# Designing a nanobody against a Lactococcus bacteriocin immunity protein

The target, a bacteriocin immunity protein from an unclassified Lactococcus: MKTKETFLEELYHLVLSVDVTADERPAFLRAKQALEEGQDLQKVALNLKRELSPIMVEQKFSEEGLAFFKRLSKEYLGLGPKGAVFIL

The starting binder, a nanobody (VHH): QVKLQESGGGLVQPGESLTLSCAVSVRSSPILRGGWYRQAPGKQREMVASIRLSGTTDYLDSVKGRFTVSRDNTKNTVKLQMNSLKPEDTAIYYCNARVLTKDGPEDYWGQGTQVTVSS

Predicted starting complex, target first:
Amino acid sequence: MKTKETFLEELYHLVLSVDVTADERPAFLRAKQALEEGQDLQKVALNLKRELSPIMVEQKFSEEGLAFFKRLSKEYLGLGPKGAVFIL
Amino acid sequence: QVKLQESGGGLVQPGESLTLSCAVSVRSSPILRGGWYRQAPGKQREMVASIRLSGTTDYLDSVKGRFTVSRDNTKNTVKLQMNSLKPEDTAIYYCNARVLTKDGPEDYWGQGTQVTVSS
């Protein structure tokens, strides 16, 4: 299970990565800042998944961003308001 | 394959200094966190010092003020400066690196280097 510390370590890298696109980077930065401010890990992870989903749909991920999104989606399945799982 | 190679261990007198170095064989994968652990005979392995990509460090209470961890991201090395060494610092010191691979973060360990502080 991913810890808050590990999640921050990955986000710090992604925010600074030269390969991550301008479409992705703001979402990574917002998630990093939210964790640094003490927000709940699961809440931040699910919100990040929500923000990244349109990028997946439009196929605008960098290689690193896509790999991260796939791991994020697997680890945080997000059940939606009524427990439904939405897979993109 | 990621490999870690420690160097710099040895036998010293109390109050002396040693610098441990760890070379992490990565080409383009980032080292998310580097650190040093130690294990003395009959004891469990314990974290001594760690340093994250952000520069944030953590230390075992008993070494604070005496040990300094640092990293060089261009050379992919992690160093531990050990000052004012005491006999209780005698242990095998292991380098640890958390590397972001294509499969996500993974921890790698060195084989260890002996540090002996004579009593």

The site is mostly helical and rich in acidic side chains. One helical stretch of the target supplies E5, E9, E10, Y12, H13, L14 and L16, a loop adds S17, V18 and D19, and another helical stretch supplies E63, E64, A67, F68 and R71.

All structures and outcomes here are predicted, and none is measured. Numbering is sequential along each chain and follows no antibody scheme. Each candidate is made from the working design, the best so far, and compared with it. Replacements are always in the binder, whose binding loops are CDR1, CDR2 and CDR3.

## 1. D103S + P105W

What does D103S + P105W do in CDR3?

Prediction: The candidate is expected to bind more weakly than the start. It loses a negative charge and trades a rigid proline for a bulky aromatic. Neither design can be placed reliably on the target, so contacts cannot explain the difference.

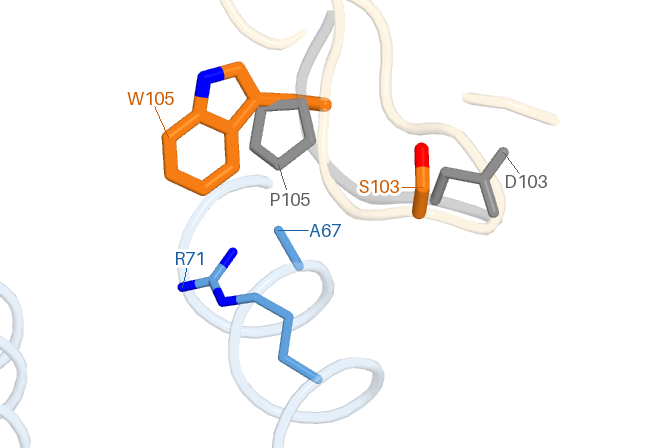
D103S + P105W near target A67 and R71, with old side chains gray, new ones orange and target residues blue. Throughout, dashed lines are the polar contacts of just the one model drawn; a bond that most other predictions lack is treated as absent in the text.

## 2. R33D + G104Y

How does R33D + G104Y fare, reversing a charge in CDR1 and adding a ring in CDR3?

Prediction: This pair is also modelled to bind more weakly. The binding position is still uncertain, so neither replacement can be tied to a contact. The start remains the working design.

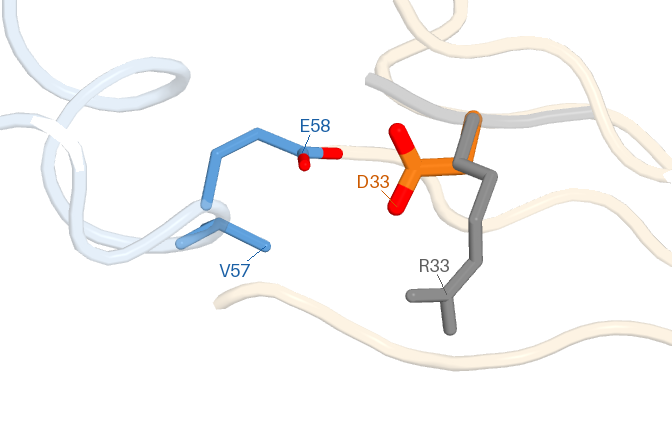
R33D with target V57 and E58.

## 3. R98N

What follows when R98N puts a short, neutral amide in CDR3?

Prediction: The binder is predicted to bind more tightly, and this becomes the working design. It now has a well-defined position on the target. N98 itself makes no consistent contact, so the benefit may be indirect, perhaps through the shape of the loop.

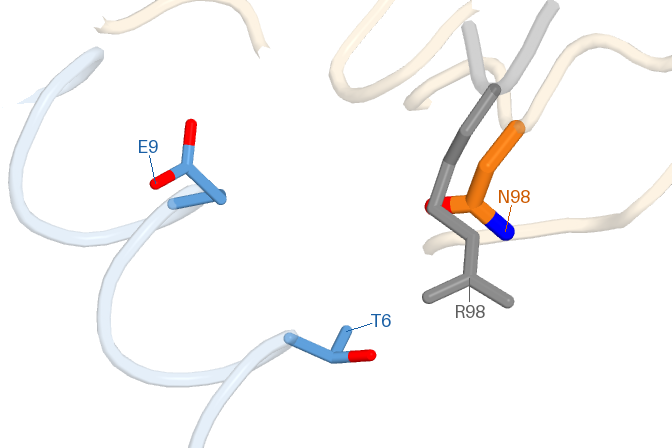
R98N with target T6 and E9.

## 4. L100W

Does enlarging a CDR3 side chain with L100W help or hurt?

Prediction: The candidate is computed to bind far more weakly. Binder L100 rests against target E10, and with tryptophan there the binder has no reliable placement. The larger ring may not fit the interface as it is presently arranged.

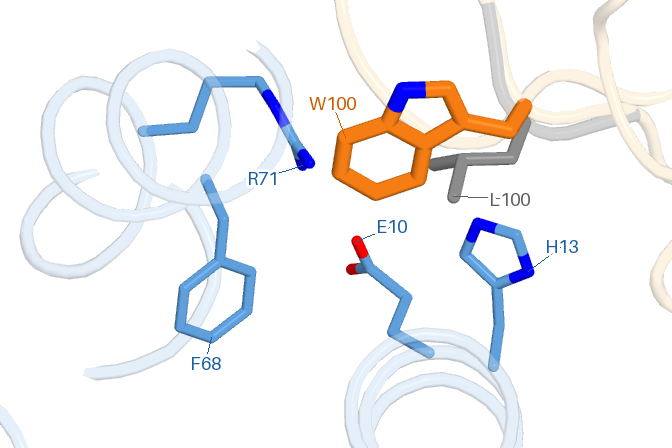
L100W among target E10, H13, F68 and R71.

## 5. L32Y

What happens when L32Y brings an aromatic ring into CDR1?

Prediction: With tyrosine, the binder is expected to bind far more weakly. Binder L32 lies against target E9 and E10, whose side chains offer nonpolar carbons as well as charged tips. Y32 leaves the binding position unresolved, possibly because of its bulk or its hydroxyl.

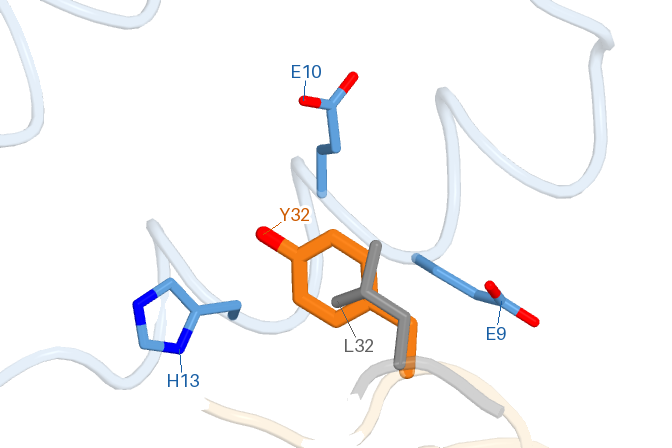
L32Y beside target E9, E10 and H13.

## 6. P105A

What is the effect of removing a CDR3 proline with P105A?

Prediction: This candidate is modelled to bind far more weakly. Binder P105 sits against target T6 and E10 and makes a backbone hydrogen bond with target K2. No dependable arrangement emerges with alanine, which offers less surface and may loosen the loop.

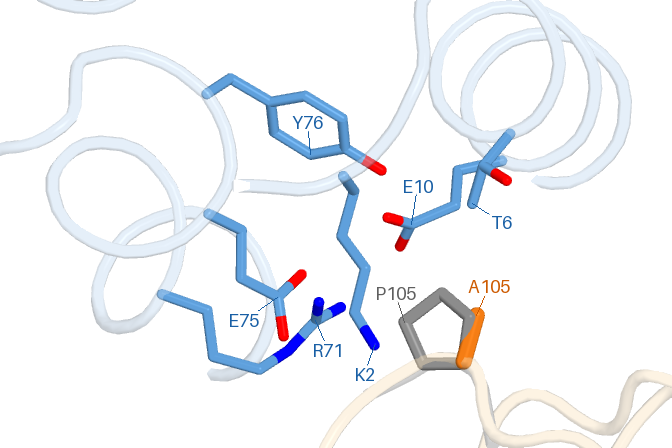
P105A with target K2, T6, E10 and R71.

## 7. S54Y

How does CDR2 respond to S54Y?

Prediction: The nanobody is predicted to bind far more weakly. Binder S54 makes two hydrogen bonds with target E9, one involving backbone, and leans on target Y12. Tyrosine keeps a hydroxyl but holds it much farther out, which could explain why the complex becomes uncertain.

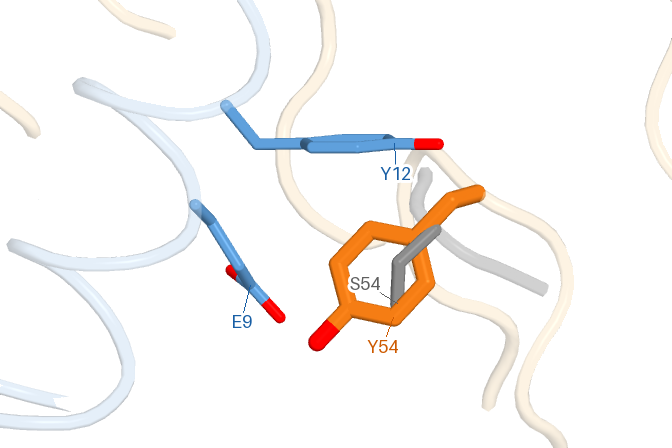
S54Y beside target E9 and Y12.

## 8. S54N

And what of S54N, a smaller polar replacement at the same position?

Prediction: It too is expected to bind far more weakly. Asparagine can form hydrogen bonds, yet the binder again lacks a clear placement. Both substitutes are larger than serine, suggesting that room near target E9 and Y12 is limited.

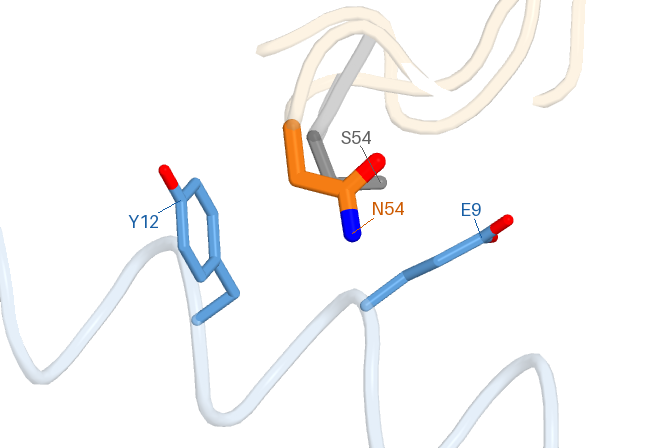
S54N beside target E9 and Y12.

## 9. K102G + G104F

What comes of K102G + G104F, which moves a glycine within CDR3?

Prediction: The pair is computed to bind far more weakly, with no settled position on the target. Binder K102 only grazes target R71, and binder G104 grazes target R71 and E75. Such faint contacts hardly explain the loss, though relocating a glycine may change how the loop turns.

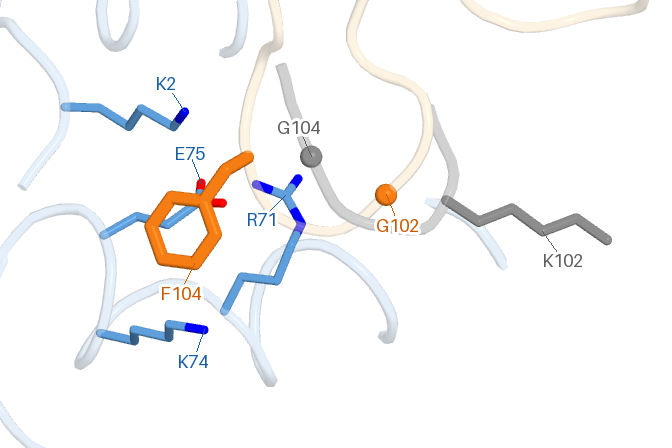
K102G + G104F with target K2, R71, K74 and E75.

## 10. L32F

How does L32F, a ring without a hydroxyl, compare with leucine?

Prediction: The phenylalanine version is predicted to bind far more weakly. Leucine's fit against target E9 and E10 gives way to an uncertain complex, as it does with tyrosine. The ring's size or shape is therefore a likelier problem than the hydroxyl.

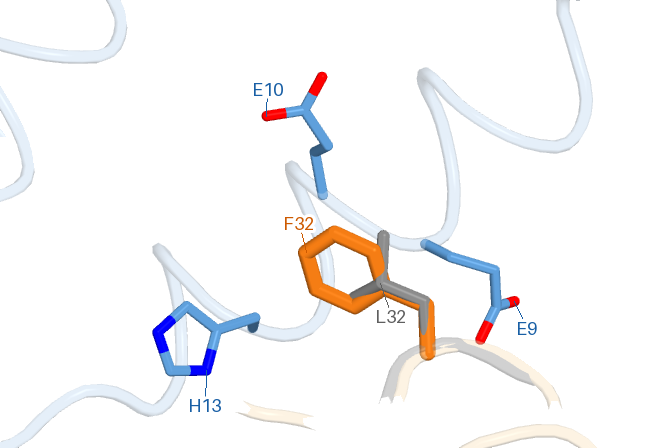
L32F beside target E9, E10 and H13.

## 11. L53I + L100W

What happens when CDR2 and CDR3 change together in L53I + L100W?

Prediction: The combination is modelled to bind more tightly and becomes the working design. Where binder L100 touches only target E10, W100 hydrogen-bonds to it and spreads across target E10, H13 and E64. Tryptophan suits such a patch, having both a broad face and an NH donor.

Binder I53 keeps leucine's contacts with target Y12 and H13 but trades a backbone hydrogen bond to target E9 for packing. Binder S54 also loses its bonds to that glutamate, while binder R33 and R52 gain salt bridges to it and R52 leaves target E5.

Only L53I separates this candidate from candidate 4, so isoleucine apparently lets the interface accommodate tryptophan. Its effect alone is untested.

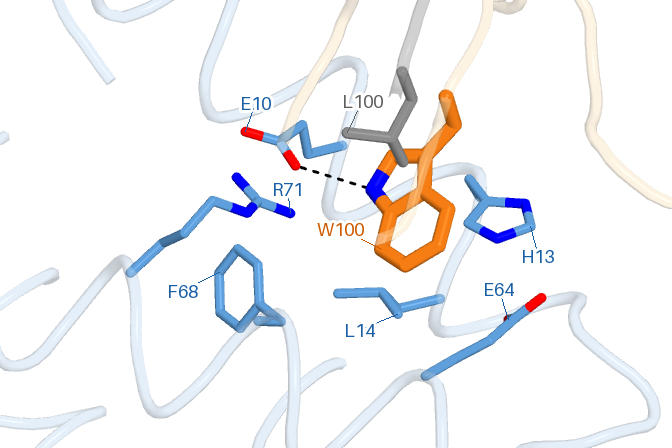
L100W among target E10, H13, L14, E64 and F68.

## 12. P30A + N98R + W100L + D103S

Where does P30A + N98R + W100L + D103S, which restores two starting residues, lead?

Prediction: The result is expected to bind far more weakly, and its placement is unreliable. It gives up both the ring of binder P30, which touches target H13, and the broad contacts of W100. Those losses are plausible causes, but the four replacements cannot be separated.

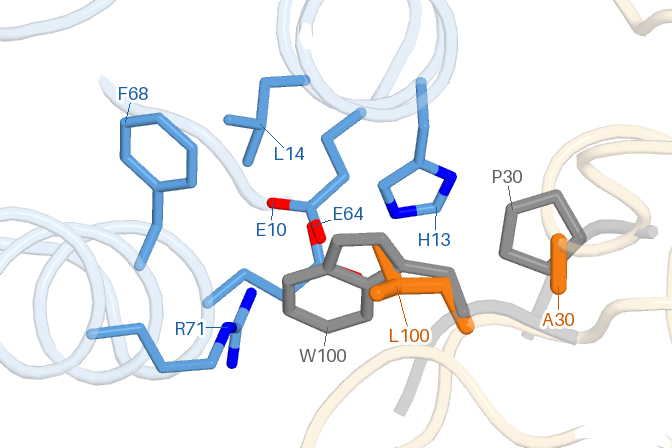
P30A + W100L with target E10, H13 and E64.

## 13. S29D

What does a negative charge in CDR1, through S29D, do?

Prediction: This candidate is computed to bind far more weakly. Binder S29 has no lasting target contact, and the D29 version has no clear binding position, so the contacts leave the result unexplained.

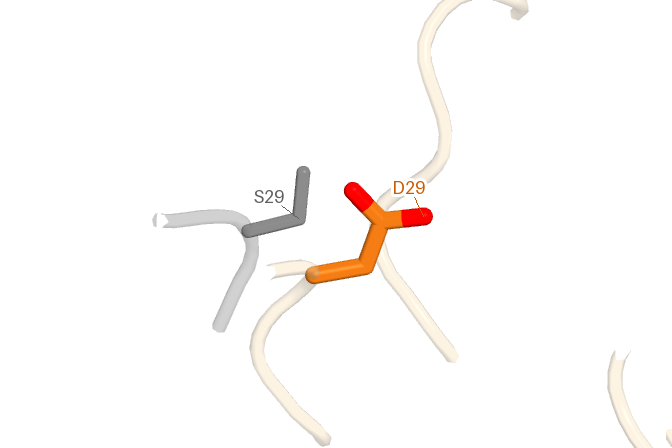
S29D, with no target residue close enough to be drawn.

## 14. L32I + T101S + K102I + G104D

How does the binder take L32I + T101S + K102I + G104D?

Prediction: It is predicted to bind far more weakly and can no longer be placed with confidence. In the working design, K102 forms a salt bridge with target E63, lies against target A67 and makes a backbone hydrogen bond with target R71. Isoleucine cannot supply that bridge. The fit of binder L32 against target E9 may suffer too, whereas binder T101 and G104 only brush target R71.

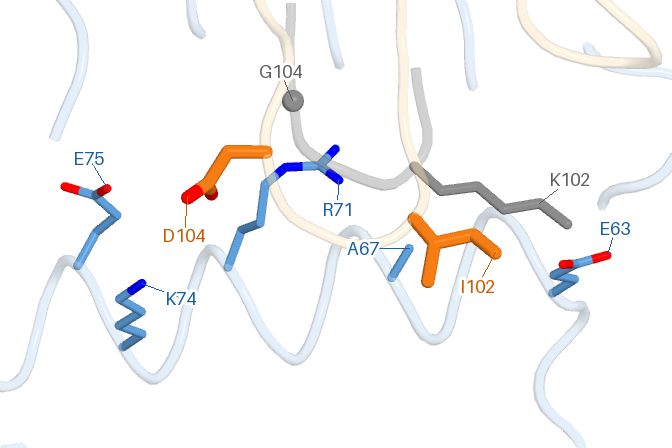
K102I + G104D with target E63, A67 and R71.

## 15. L32K + S54Y + W100I + P105K

What results from changing all three loops with L32K + S54Y + W100I + P105K?

Prediction: The nanobody is modelled to bind far more weakly, with no trustworthy placement. Lysines might seem suited to target E9 and E10, but they replace L32 and P105, which already fit against those residues. The candidate also enlarges S54 beside target Y12 and removes the ring and hydrogen bond of W100. Any of these could contribute.

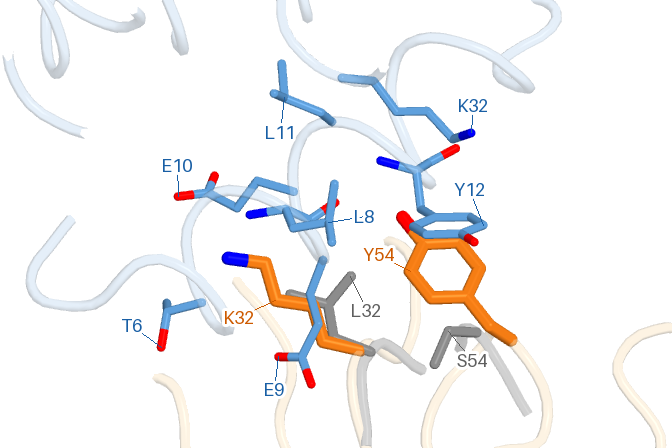
L32K + S54Y with target T6, E9, E10 and Y12.

## 16. L32N + T101K

Which way does L32N + T101K move binding?

Prediction: This pair is expected to bind more weakly. Binder N32 still touches target E9, while K101 lacks threonine's faint contact with target R71. The binder shifts: its S28 gains a backbone-to-backbone hydrogen bond with target V18, and its S29 bonds to target H13 and touches target S17.

In exchange, binder P30 leaves target H13, and target E9 loses its salt bridge with binder R33 and its packing with binder R52. The new contacts apparently do not repay those losses.

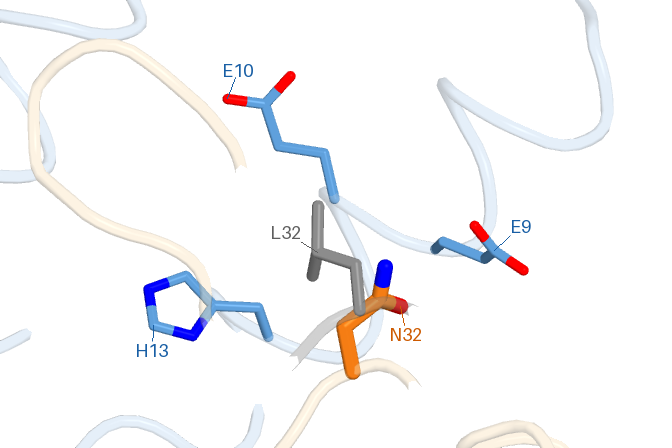
L32N beside target E9, E10 and H13.

## 17. S29D + P30Y + N98R + K102N

What does S29D + P30Y + N98R + K102N do across CDR1 and CDR3?

Prediction: The candidate is predicted to bind far more tightly, and all four replacements enter the working design. Unlike serine, binder D29 makes two hydrogen bonds with target H13, one involving backbone. Binder Y30 keeps proline's contact with that histidine and also reaches target E64, adding packing and a hydrogen bond.

Binder N102 replaces the salt bridge to target E63 with a hydrogen bond and preserves the contacts with target A67 and R71. The restored R98 only skims target E9. Elsewhere, binder R27 gains a hydrogen bond to target S17 and a salt bridge to target D19, and binder R52 again touches target E5.

The richer CDR1 network may explain the gain, though no single replacement can be credited. S29D is unfavorable alone and N98R undoes an earlier improvement, so their effects may depend on their neighbors.

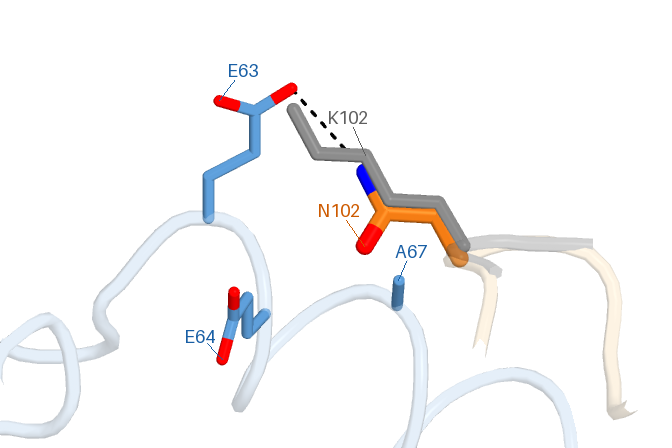
K102N with target E63, E64 and A67.

## 18. R27E + D29I + R33E + D103S

How does R27E + D29I + R33E + D103S, with two charge reversals, fare?

Prediction: It is computed to bind far more weakly, and its position becomes uncertain. Binder R27 and R33 pair with target D19 and E9 respectively, so glutamates there probably turn attraction into repulsion. Isoleucine also lacks the side-chain oxygens that D29 can offer target H13. Binder D103 has only a glancing contact with target R71 to lose.

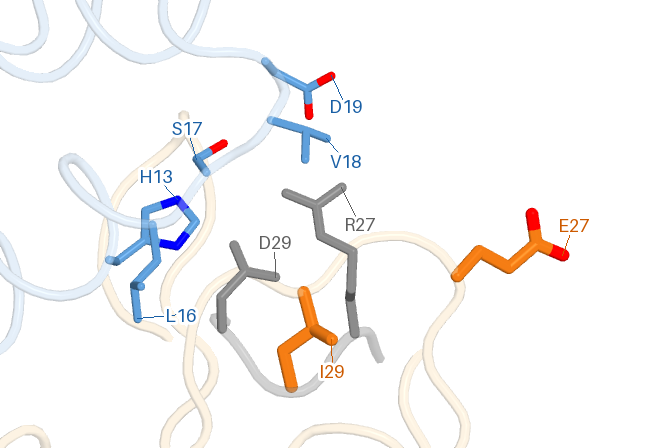
R27E + D29I with target H13, S17 and D19.

## What this target wants from a binder

Candidate 17 is the best overall and is predicted to bind far more tightly than the start. It carries S29D + P30Y + L53I + L100W + K102N, with position 98 back to arginine.

Its sequence: QVKLQESGGGLVQPGESLTLSCAVSVRSDYILRGGWYRQAPGKQREMVASIRISGTTDYLDSVKGRFTVSRDNTKNTVKLQMNSLKPEDTAIYYCNARVWTNDGPEDYWGQGTQVTVSS

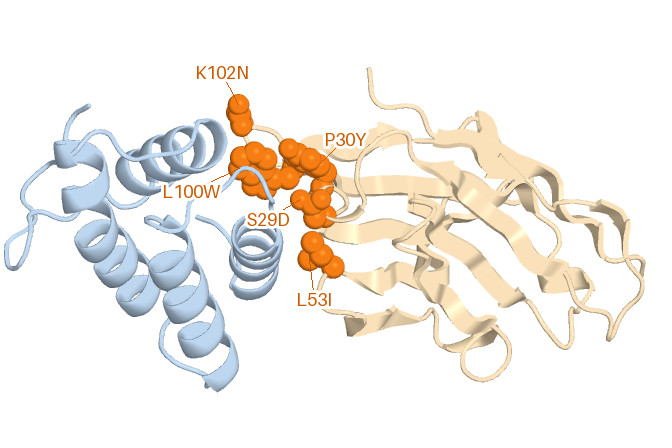
The whole final complex, with the target pale blue, the binder pale orange and side chains that differ from the start as orange spheres.

The predictions favor well-placed positive charges: binder R33 and R52 at target E9, and binder R27 at target S17 and D19. They favor aromatics that also hydrogen-bond, with binder Y30 and W100 together covering target E10, H13 and E64, although W100 is favorable only alongside I53. Short polar side chains complete the network, with binder D29 at target H13 and binder N102 at target E63.

Elsewhere they favor compact packing: binder L32 on target E9, binder I53 on target E9, Y12 and L16, binder S54 on target Y12, and binder P105 on target E10.

Single replacements argue against aromatics at binder position 32, larger side chains at 54 and alanine at 105. With less certainty, since they appear only in combinations, the predictions also disfavor acids at binder positions 27 and 33, glycine or isoleucine at 102, and replacing G104.